Researcher: The surface this nanobody covers is a helix and the neighbouring strands of an acylphosphatase from Streptococcaceae. Numbering runs sequentially along each chain, without an antibody scheme.

Target: MQKLKIIVSGRVQGVGFRFGCIQLAQQYGIYGRVWNNPDGTVGILAQAEDAVALQSFVTAVRKGPTPFAKVTYLEAIADNSELFSDFKIV

Starting binder: EVQLLESGGGEVQPGGSLRLSCAASGFSVGSSNMSWYRQAPGKQREWVSTILFFGEIFYAESVKGRFTISRDNAKNTLYLQMSSLRAEDTAVYYCAKAPRFIISDEGFSPIVDYWGQGTLVTVKP

In silico complex, binder last:
């Protein structure tokens, strides 16, 4: 299982970003969590058994999961969180 | 203790090829983001290439099509295959471990925590 913590900045809150991440997660088979941070960023925990699936998810998030979202900055680090069986907004 | 030891540097004619190796210890190359950097005399260290722990690869524009990053997880070793070498490729090349990375309008930037000691590549006139 590959695990990644992602922080994105830009026009990422109030634009359906987290809902778009759920749709991308369903498309690529990603487990995890997505949330808004008080500083205006969005946090994502993303887990996949397939490294190609995780790569595709990160690429799609960078492009913006909805038409009105704009990601200007993405930071990622390897993660050690517990395994998830779904992908939810928290 | 994390250690990175580069080898394979040397002198080469223009248009030639070299393969650099970076033997890692104290961590797993296959579970890490691994990068190559280089520093020419009188210049700042510049990023060359990164392979992410999940296999995605990035190159600096100046080396695309000429350099190939790869790894052998069983040998815990990172490689840089360099071909079509030019005088401007002369530099000390560094292996690096990068626990974080950033993607922005400015491109890809690894965030390095450990550096190797470097290996000198000289492209002769």
């Amino acid at each position: 299982m590959q695990k990644l913590k992602i922080i994105v900045s830009g026009r990422v809150q109030g634009v359906g970003f987290r809902f778009g991440c759920i749709q991308l997660a369903q498309q690529y088979g990603i487990y995890g969590r997505v949330w808004n941070n008080p500083d205006g960023t969005v946090g994502i925990l993303a887990q996949a058994e397939d490294a190609v699936a995780l790569q595709s998810f990160v690429t799609a998030v960078r492009k913006g999961p909805t038409p009105f979202a704009k990601v200007t900055y993405l930071e990622a680090i390897a993660d050690n969180s517990e395994l998830f069986s779904d992908f939810k907004i928290v | 203790e994390v250690q990175l030891l580069e080898s394979g540097g040397g002198e080469v004619q223009p248009g030639g090829s070299l393969r650099l190796s970076c033997a890692a210890s104290g961590f797993s190359v296959g579970s890490s983001n691994m990068s190559w950097y280089r520093q020419a005399p009188g210049k700042q260290r510049e990023w060359v290439s990164t392979i992410l722990f999940f296999g995605e690869i990035f190159y600096a524009e100046s080396v695309k099509g000429r350099f190939t990053i790869s790894r052998d997880n069983a040998k815990n070793t990172l490689y840089l295959q360099m071909s079509s070498l030019r005088a401007e490729d002369t530099a000390v090349y560094y292996c690096a471990k990068a626990p974080r990375f950033i993607i922005s309008d400015e491109g890809f930037s690894p965030i390095v925590d450990y550096w190797g000691q470097g290996t000198l590549v000289t492209v002769k006139p």

Modeller: Every structure and outcome here comes from computation, and none from measurement.

Researcher: Binder Phe53, in CDR2, rests on target Gln2, Leu4 and Ala78; Ser104, in CDR3, on target Tyr73. Would ordering Phe53→Trp + Ser104→Val give me a better binder?

Modeller: No, a far worse one is predicted, with no reliable pose. Either larger side chain might crowd the interface.

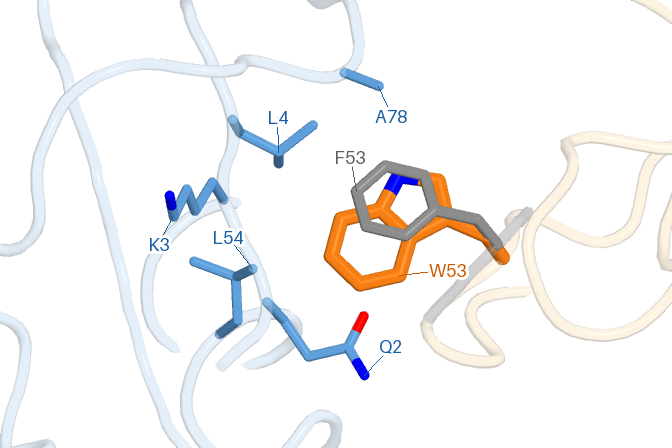
Phe53→Trp near target Gln2, Leu4 and Ala78, with the old side chain gray, the new orange and the target blue. Here and below, any dashes link polar atoms that lie close in one sampled model; the text goes by what most predictions agree on, which may be fewer bonds.

Researcher: Binder Phe54 touches target Leu4, Ala51, Leu54 and Gln55; Ile103 touches target Arg62 and Leu74. Does Phe54→Met + Ile103→Leu favour or disfavour binding?

Modeller: Neither, by prediction, so the start stays. Methionine retains target Leu4 and Gln55, while leucine preserves isoleucine's contacts, including a backbone hydrogen bond to Leu74. Target Arg62 switches its salt bridge from binder Glu56 to Asp105.

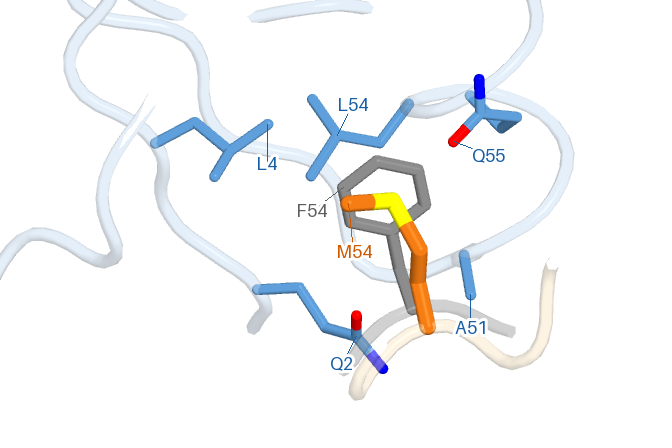
Phe54→Met beside target Leu4, Ala51 and Gln55.

Researcher: In CDR3, Pro99 grazes target Ala76, Ile77 and Ala78, and Ser109 has no lasting contact. Claim: Pro99→Val + Ser109→Arg beats the running best. Agree?

Modeller: Agree, it is predicted to bind better, and both mutations carry forward. Val99 only brushes the target and Arg109 finds no steady partner, so contacts don't explain the gain.

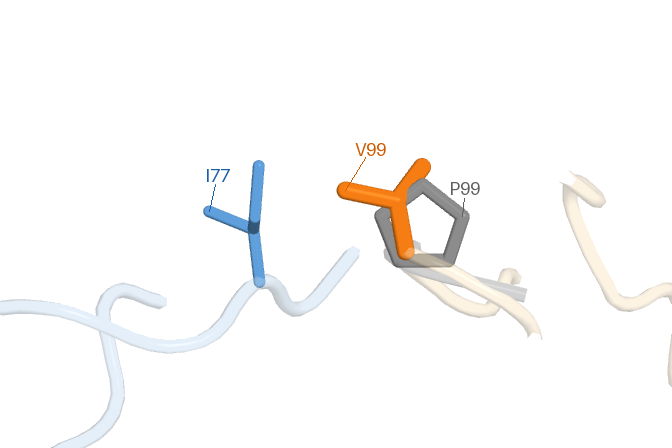
Pro99→Val beside target Ile77.

Researcher: Binder Phe54 now lies against target Ala51 and Gln55. Characterise the outcome of Phe54→Ser.

Modeller: Improved predicted binding, making this the running best. Serine still touches target Gln55. Binder Phe53 gains target Ala51, and binder Glu56 and Ser104 hydrogen-bond to target Gln55 and Arg62, respectively. A small residue may let its neighbours settle closer.

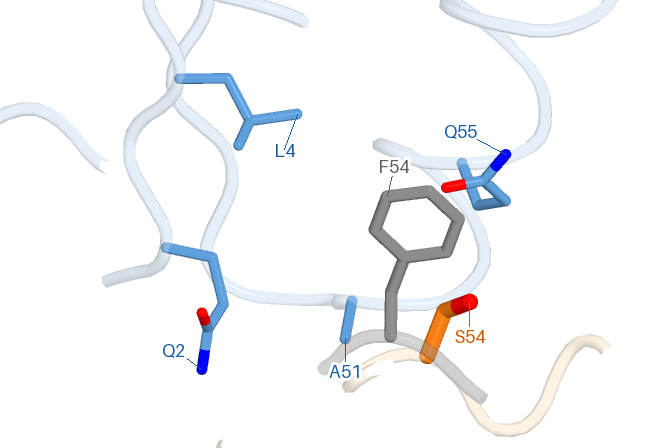
Phe54→Ser beside target Ala51 and Gln55.

Researcher: Asn33, in CDR1, makes no consistent target contact. Does Asn33→Asp improve binding, or is it a liability?

Modeller: It's a large predicted liability. Aspartate also stays clear, yet binder Ser104 and Asp105 lose their bonds to target Arg62. The added charge may disturb CDR3 indirectly.

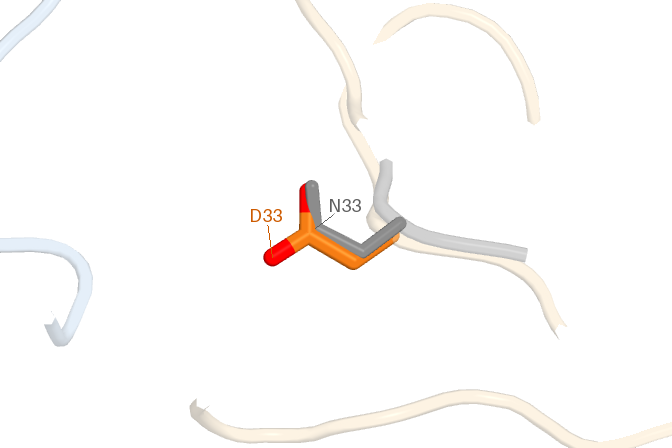
Asn33→Asp, with no target residue near enough to draw.

Researcher: Leu52, in CDR2, just brushes target Gln55. True or false: Leu52→Ala weakens binding.

Modeller: True, it is modelled as much weaker. Alanine loses that touch, and despite gains elsewhere, binder Asp105 loses its backbone bond to target Thr72. Leucine perhaps supports the loops.

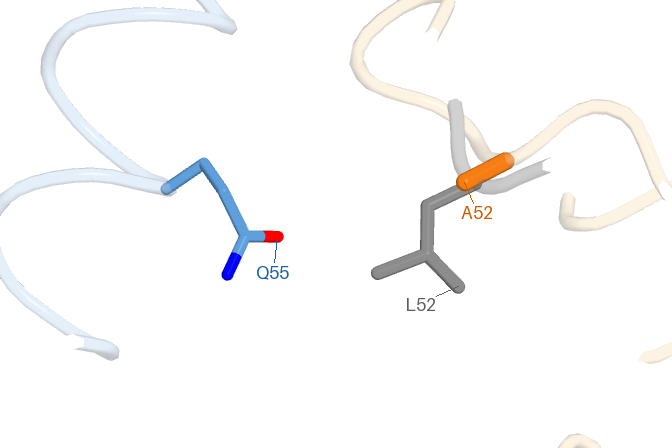
Leu52→Ala near target Gln55.

Researcher: Binder Ser54 and Glu56 both touch target Gln55, Glu56 with a hydrogen bond. Would ordering Ser54→Ile + Glu56→Ala get me a better binder?

Modeller: No, the prediction is far worse. Both still touch Gln55, but the hydrogen bond goes, and binder Phe53 loses target Ala51 and Leu54. Isoleucine's bulk may displace it, though this variant cannot separate the mutations.

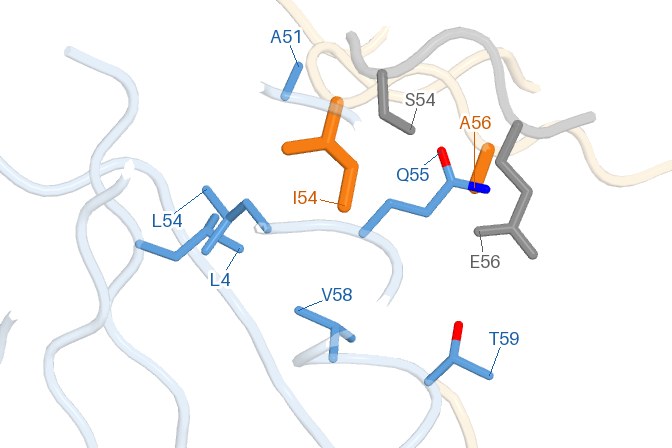
Ser54→Ile + Glu56→Ala facing target Ala51, Leu54 and Gln55.

Researcher: Binder Ser104 meets target Tyr73 and makes a backbone hydrogen bond to target Arg62. Does Ser104→Arg favour binding?

Modeller: It strongly disfavours predicted binding, leaving no dependable pose. A long, positive side chain probably fits poorly near target Arg62.

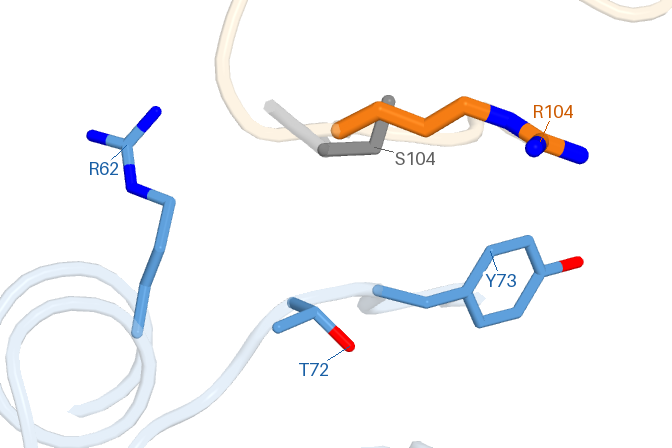
Ser104→Arg near target Arg62, Thr72 and Tyr73.

Researcher: In CDR3, Phe101 pairs backbones with target Ala76; Asp105 does so with target Thr72 and salt-bridges Arg62. Claim: Phe101→His + Asp105→Gln outdoes the running best.

Modeller: Disagree; it is expected to bind far worse, and its placement is uncertain. Lost hydrophobicity, lost charge or both could be responsible.

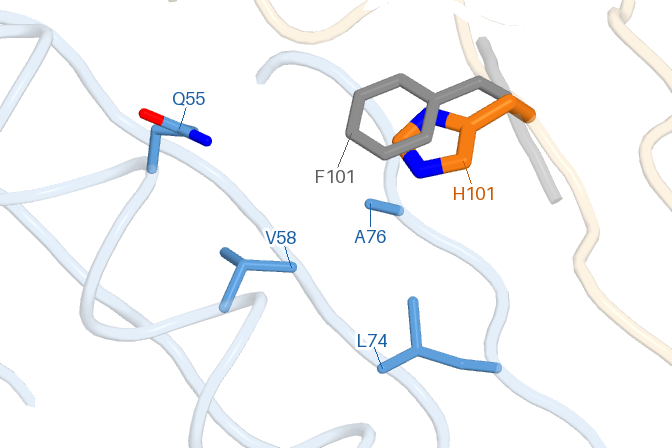
Phe101→His near target Val58, Leu74 and Ala76.

Researcher: Then characterise Asp105→Gln alone, at that contact with target Arg62 and Thr72.

Modeller: Severely impaired binding is predicted. Glutamine merely grazes Thr72, the salt bridge disappears, and binder Ser104 loses its bond to Arg62. The negative charge seems to anchor this stretch.

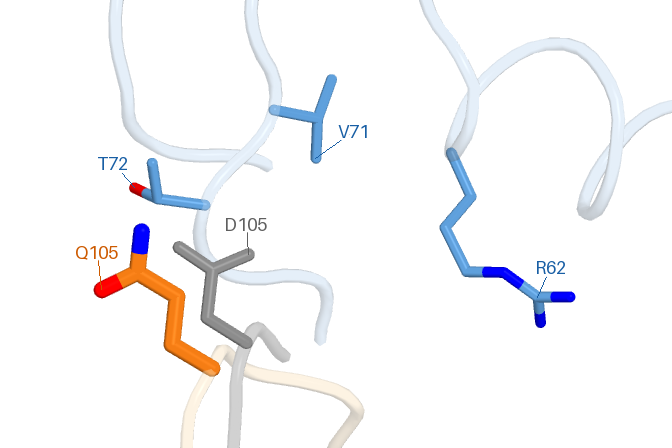
Asp105→Gln beside target Arg62 and Thr72.

Researcher: Binder Arg100 salt-bridges target Glu75 and touches Ile77; binder Ile102 lies on target Tyr73 and Glu75. Is Arg100→Tyr + Ile102→Gly an improvement or a liability?

Modeller: A major predicted liability, with no convincing pose. Tyrosine removes the charge, while glycine removes packing and adds flexibility; either could matter.

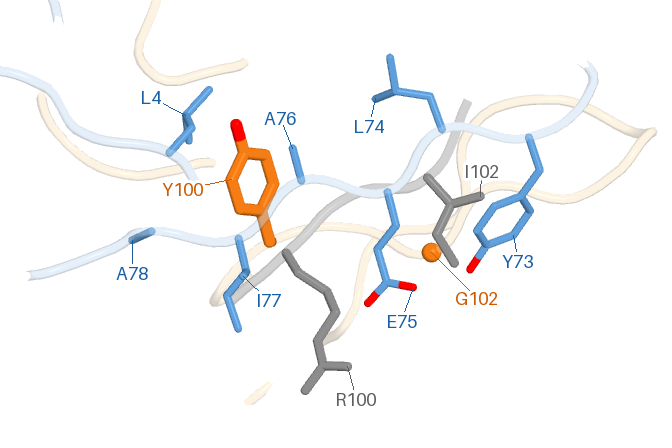
Arg100→Tyr + Ile102→Gly laid onto the earlier design's pose, near target Tyr73, Glu75 and Ile77.

Researcher: Binder Ser54 touches target Gln55, and Ile102 target Tyr73 and Glu75. True or false: Ser54→Thr + Ile102→Val makes a weaker binder.

Modeller: True, much weaker by prediction. Both keep their partners, and threonine hydrogen-bonds to Gln55, but binder Phe53 loses target Ala51 and binder Ser104 its bond to target Arg62. Threonine branches like isoleucine, which may crowd CDR2, though valine could contribute.

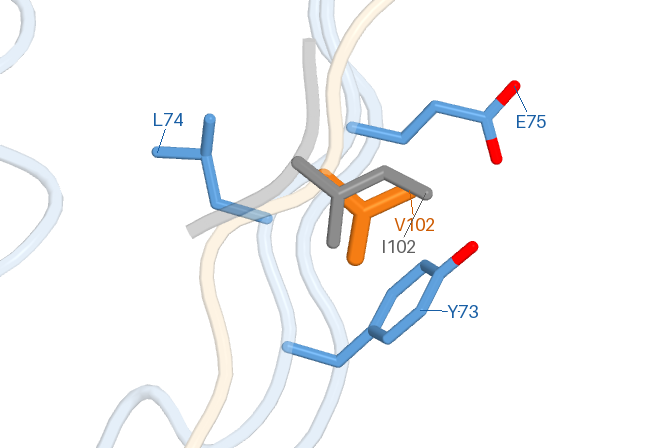
Ile102→Val against target Tyr73 and Glu75.

Researcher: With binder Ser54 on target Gln55, and Ser104 on target Arg62 and Tyr73, would ordering Ser54→Phe + Ser104→Thr give me something better?

Modeller: No, a worse binder is predicted. Phenylalanine reaches target Ala51, Gln55 and Val58, and threonine keeps Tyr73, but target Arg62 loses its bonds to binder positions 104 and 105. This plausibly undoes the earlier gain from Ser54.

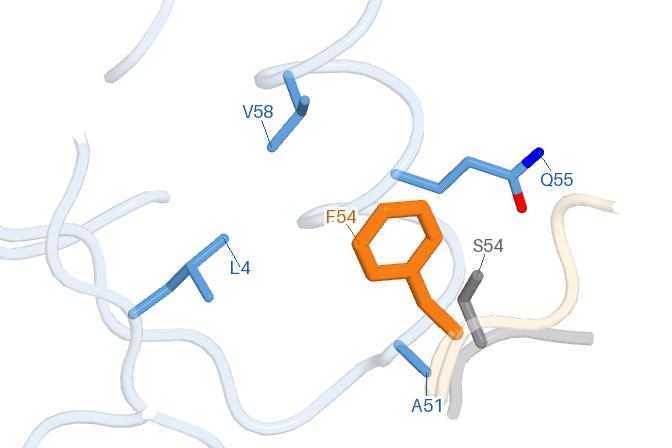
Ser54→Phe against target Ala51, Gln55 and Val58.

Researcher: Binder Ile102 covers target Tyr73 and Glu75; Ile103 meets target Arg62 and Leu74. Comment on whether Ile102→Leu + Ile103→Lys favours binding.

Modeller: It heavily disfavours modelled binding, and no trustworthy pose emerges. Target Arg62 may repel the lysine, but leucine's share is unknown.

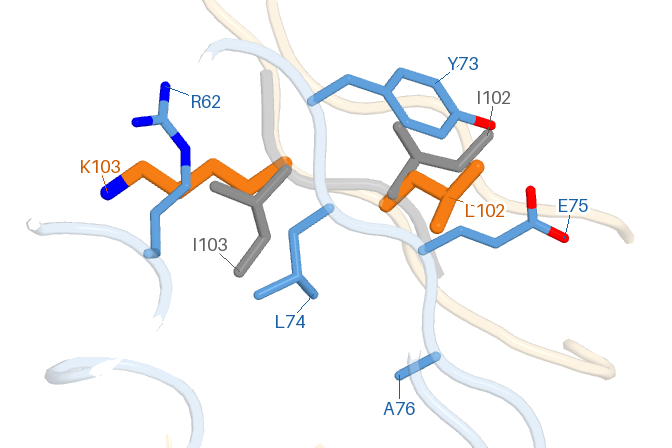
Ile102→Leu + Ile103→Lys laid onto the earlier design's pose, near target Arg62, Tyr73 and Glu75.

Researcher: Binder Phe53 sits among target Gln2, Leu4, Ala51 and Leu54, and Ile103 by target Arg62 and Leu74. Claim: Phe53→Leu + Ile103→Tyr binds better.

Modeller: Disagree; computed binding is far worse, without a settled pose. Leucine may underfill its site, or tyrosine overfill the other.

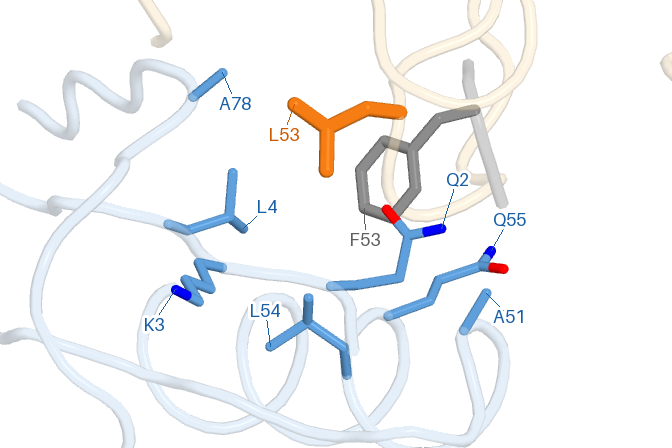
Phe53→Leu among target Gln2, Leu4, Ala51 and Leu54.

Researcher: Characterise Ile103→Trp, at the same contact with target Arg62 and Leu74.

Modeller: Impaired predicted binding. Tryptophan keeps those contacts, reaches target Thr59 and adds a backbone hydrogen bond to Arg62, so the contacts leave the decline unexplained.

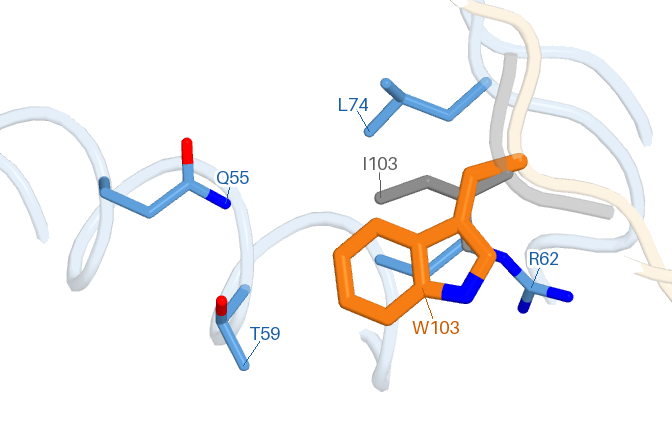
Ile103→Trp near target Thr59, Arg62 and Leu74.

Researcher: Binder Glu56 hydrogen-bonds to target Gln55; Arg100 engages target Glu75 and Ile77. Does Glu56→Ala + Arg100→Lys improve binding, or is it a liability?

Modeller: It improves predicted binding and becomes the running best. Lysine keeps the salt bridge and packing. Alanine still touches target Gln55, which now hydrogen-bonds to binder Ser54. That exchange may help, but neither mutation can be credited alone.

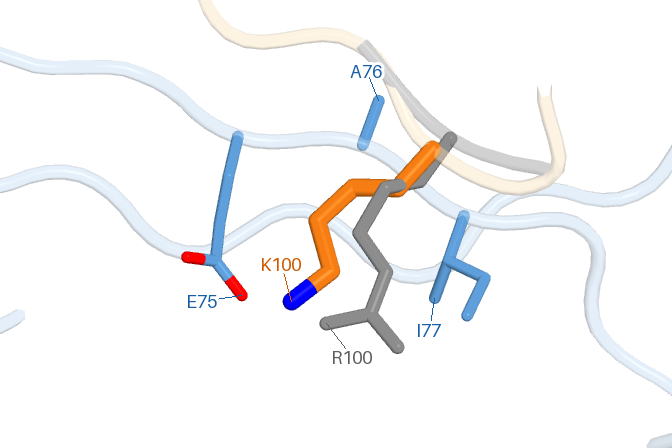
Arg100→Lys beside target Glu75 and Ile77.

Researcher: Binder Phe53 still contacts target Gln2, Leu4, Ala51 and Leu54. True or false: Phe53→Thr weakens binding.

Modeller: True, it is predicted to become far weaker. Threonine only skims target Gln2, and is probably too small and polar for this mostly hydrophobic patch.

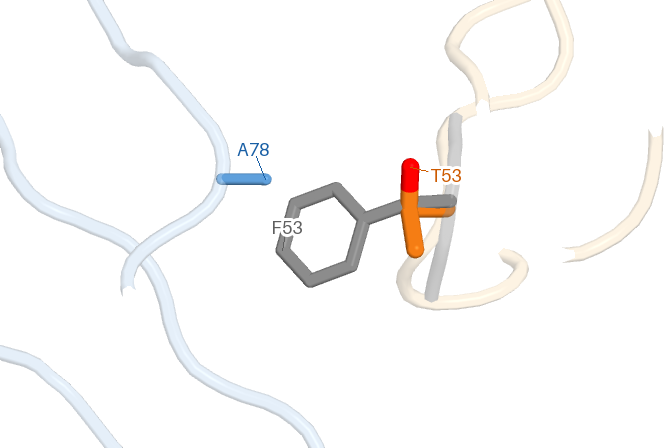
Phe53→Thr near target Ala78, with the old binder laid onto the new pose.

Researcher: Which design is best overall?

Modeller: The one with Phe54→Ser + Glu56→Ala + Pro99→Val + Arg100→Lys + Ser109→Arg. It is predicted to bind far better than the start, with a confidently modelled interface.

Its sequence: EVQLLESGGGEVQPGGSLRLSCAASGFSVGSSNMSWYRQAPGKQREWVSTILFSGAIFYAESVKGRFTISRDNAKNTLYLQMSSLRAEDTAVYYCAKAVKFIISDEGFRPIVDYWGQGTLVTVKP

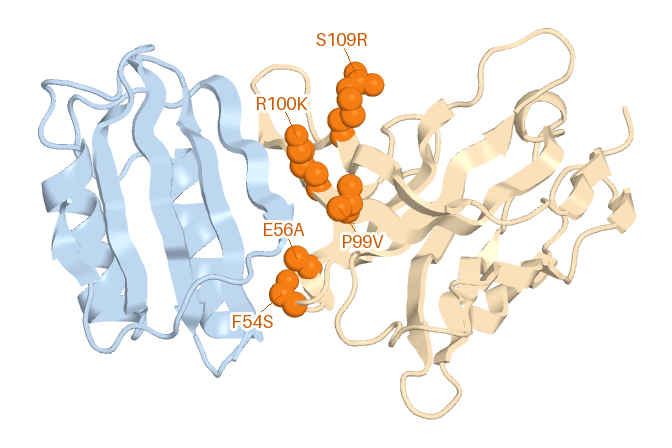
The final complex, target pale blue and binder pale orange, with side chains that differ from the start as orange spheres.

Researcher: What does this target want from a binder?

Modeller: The predictions favour a CDR3 running along the target's strand, with binder Phe101, Ile103 and Asp105 pairing backbones with target Ala76, Leu74 and Thr72. They favour complementary charges: positive at binder position 100 for target Glu75, negative at 105 for target Arg62. Between these, the binder does best with isoleucines at 102 and 103 and a small serine at 104.

In CDR2, they favour Phe53 on the hydrophobic patch around target Leu4, with small Ser54 and Ala56 beside target Gln55. They argue against shrinking binder Phe53 or Leu52, acidifying Asn33, neutralising Asp105, or bringing bulk or positive charge near target Arg62. Branched residues at binder position 54 also look unfavourable, though that evidence comes only from paired mutations.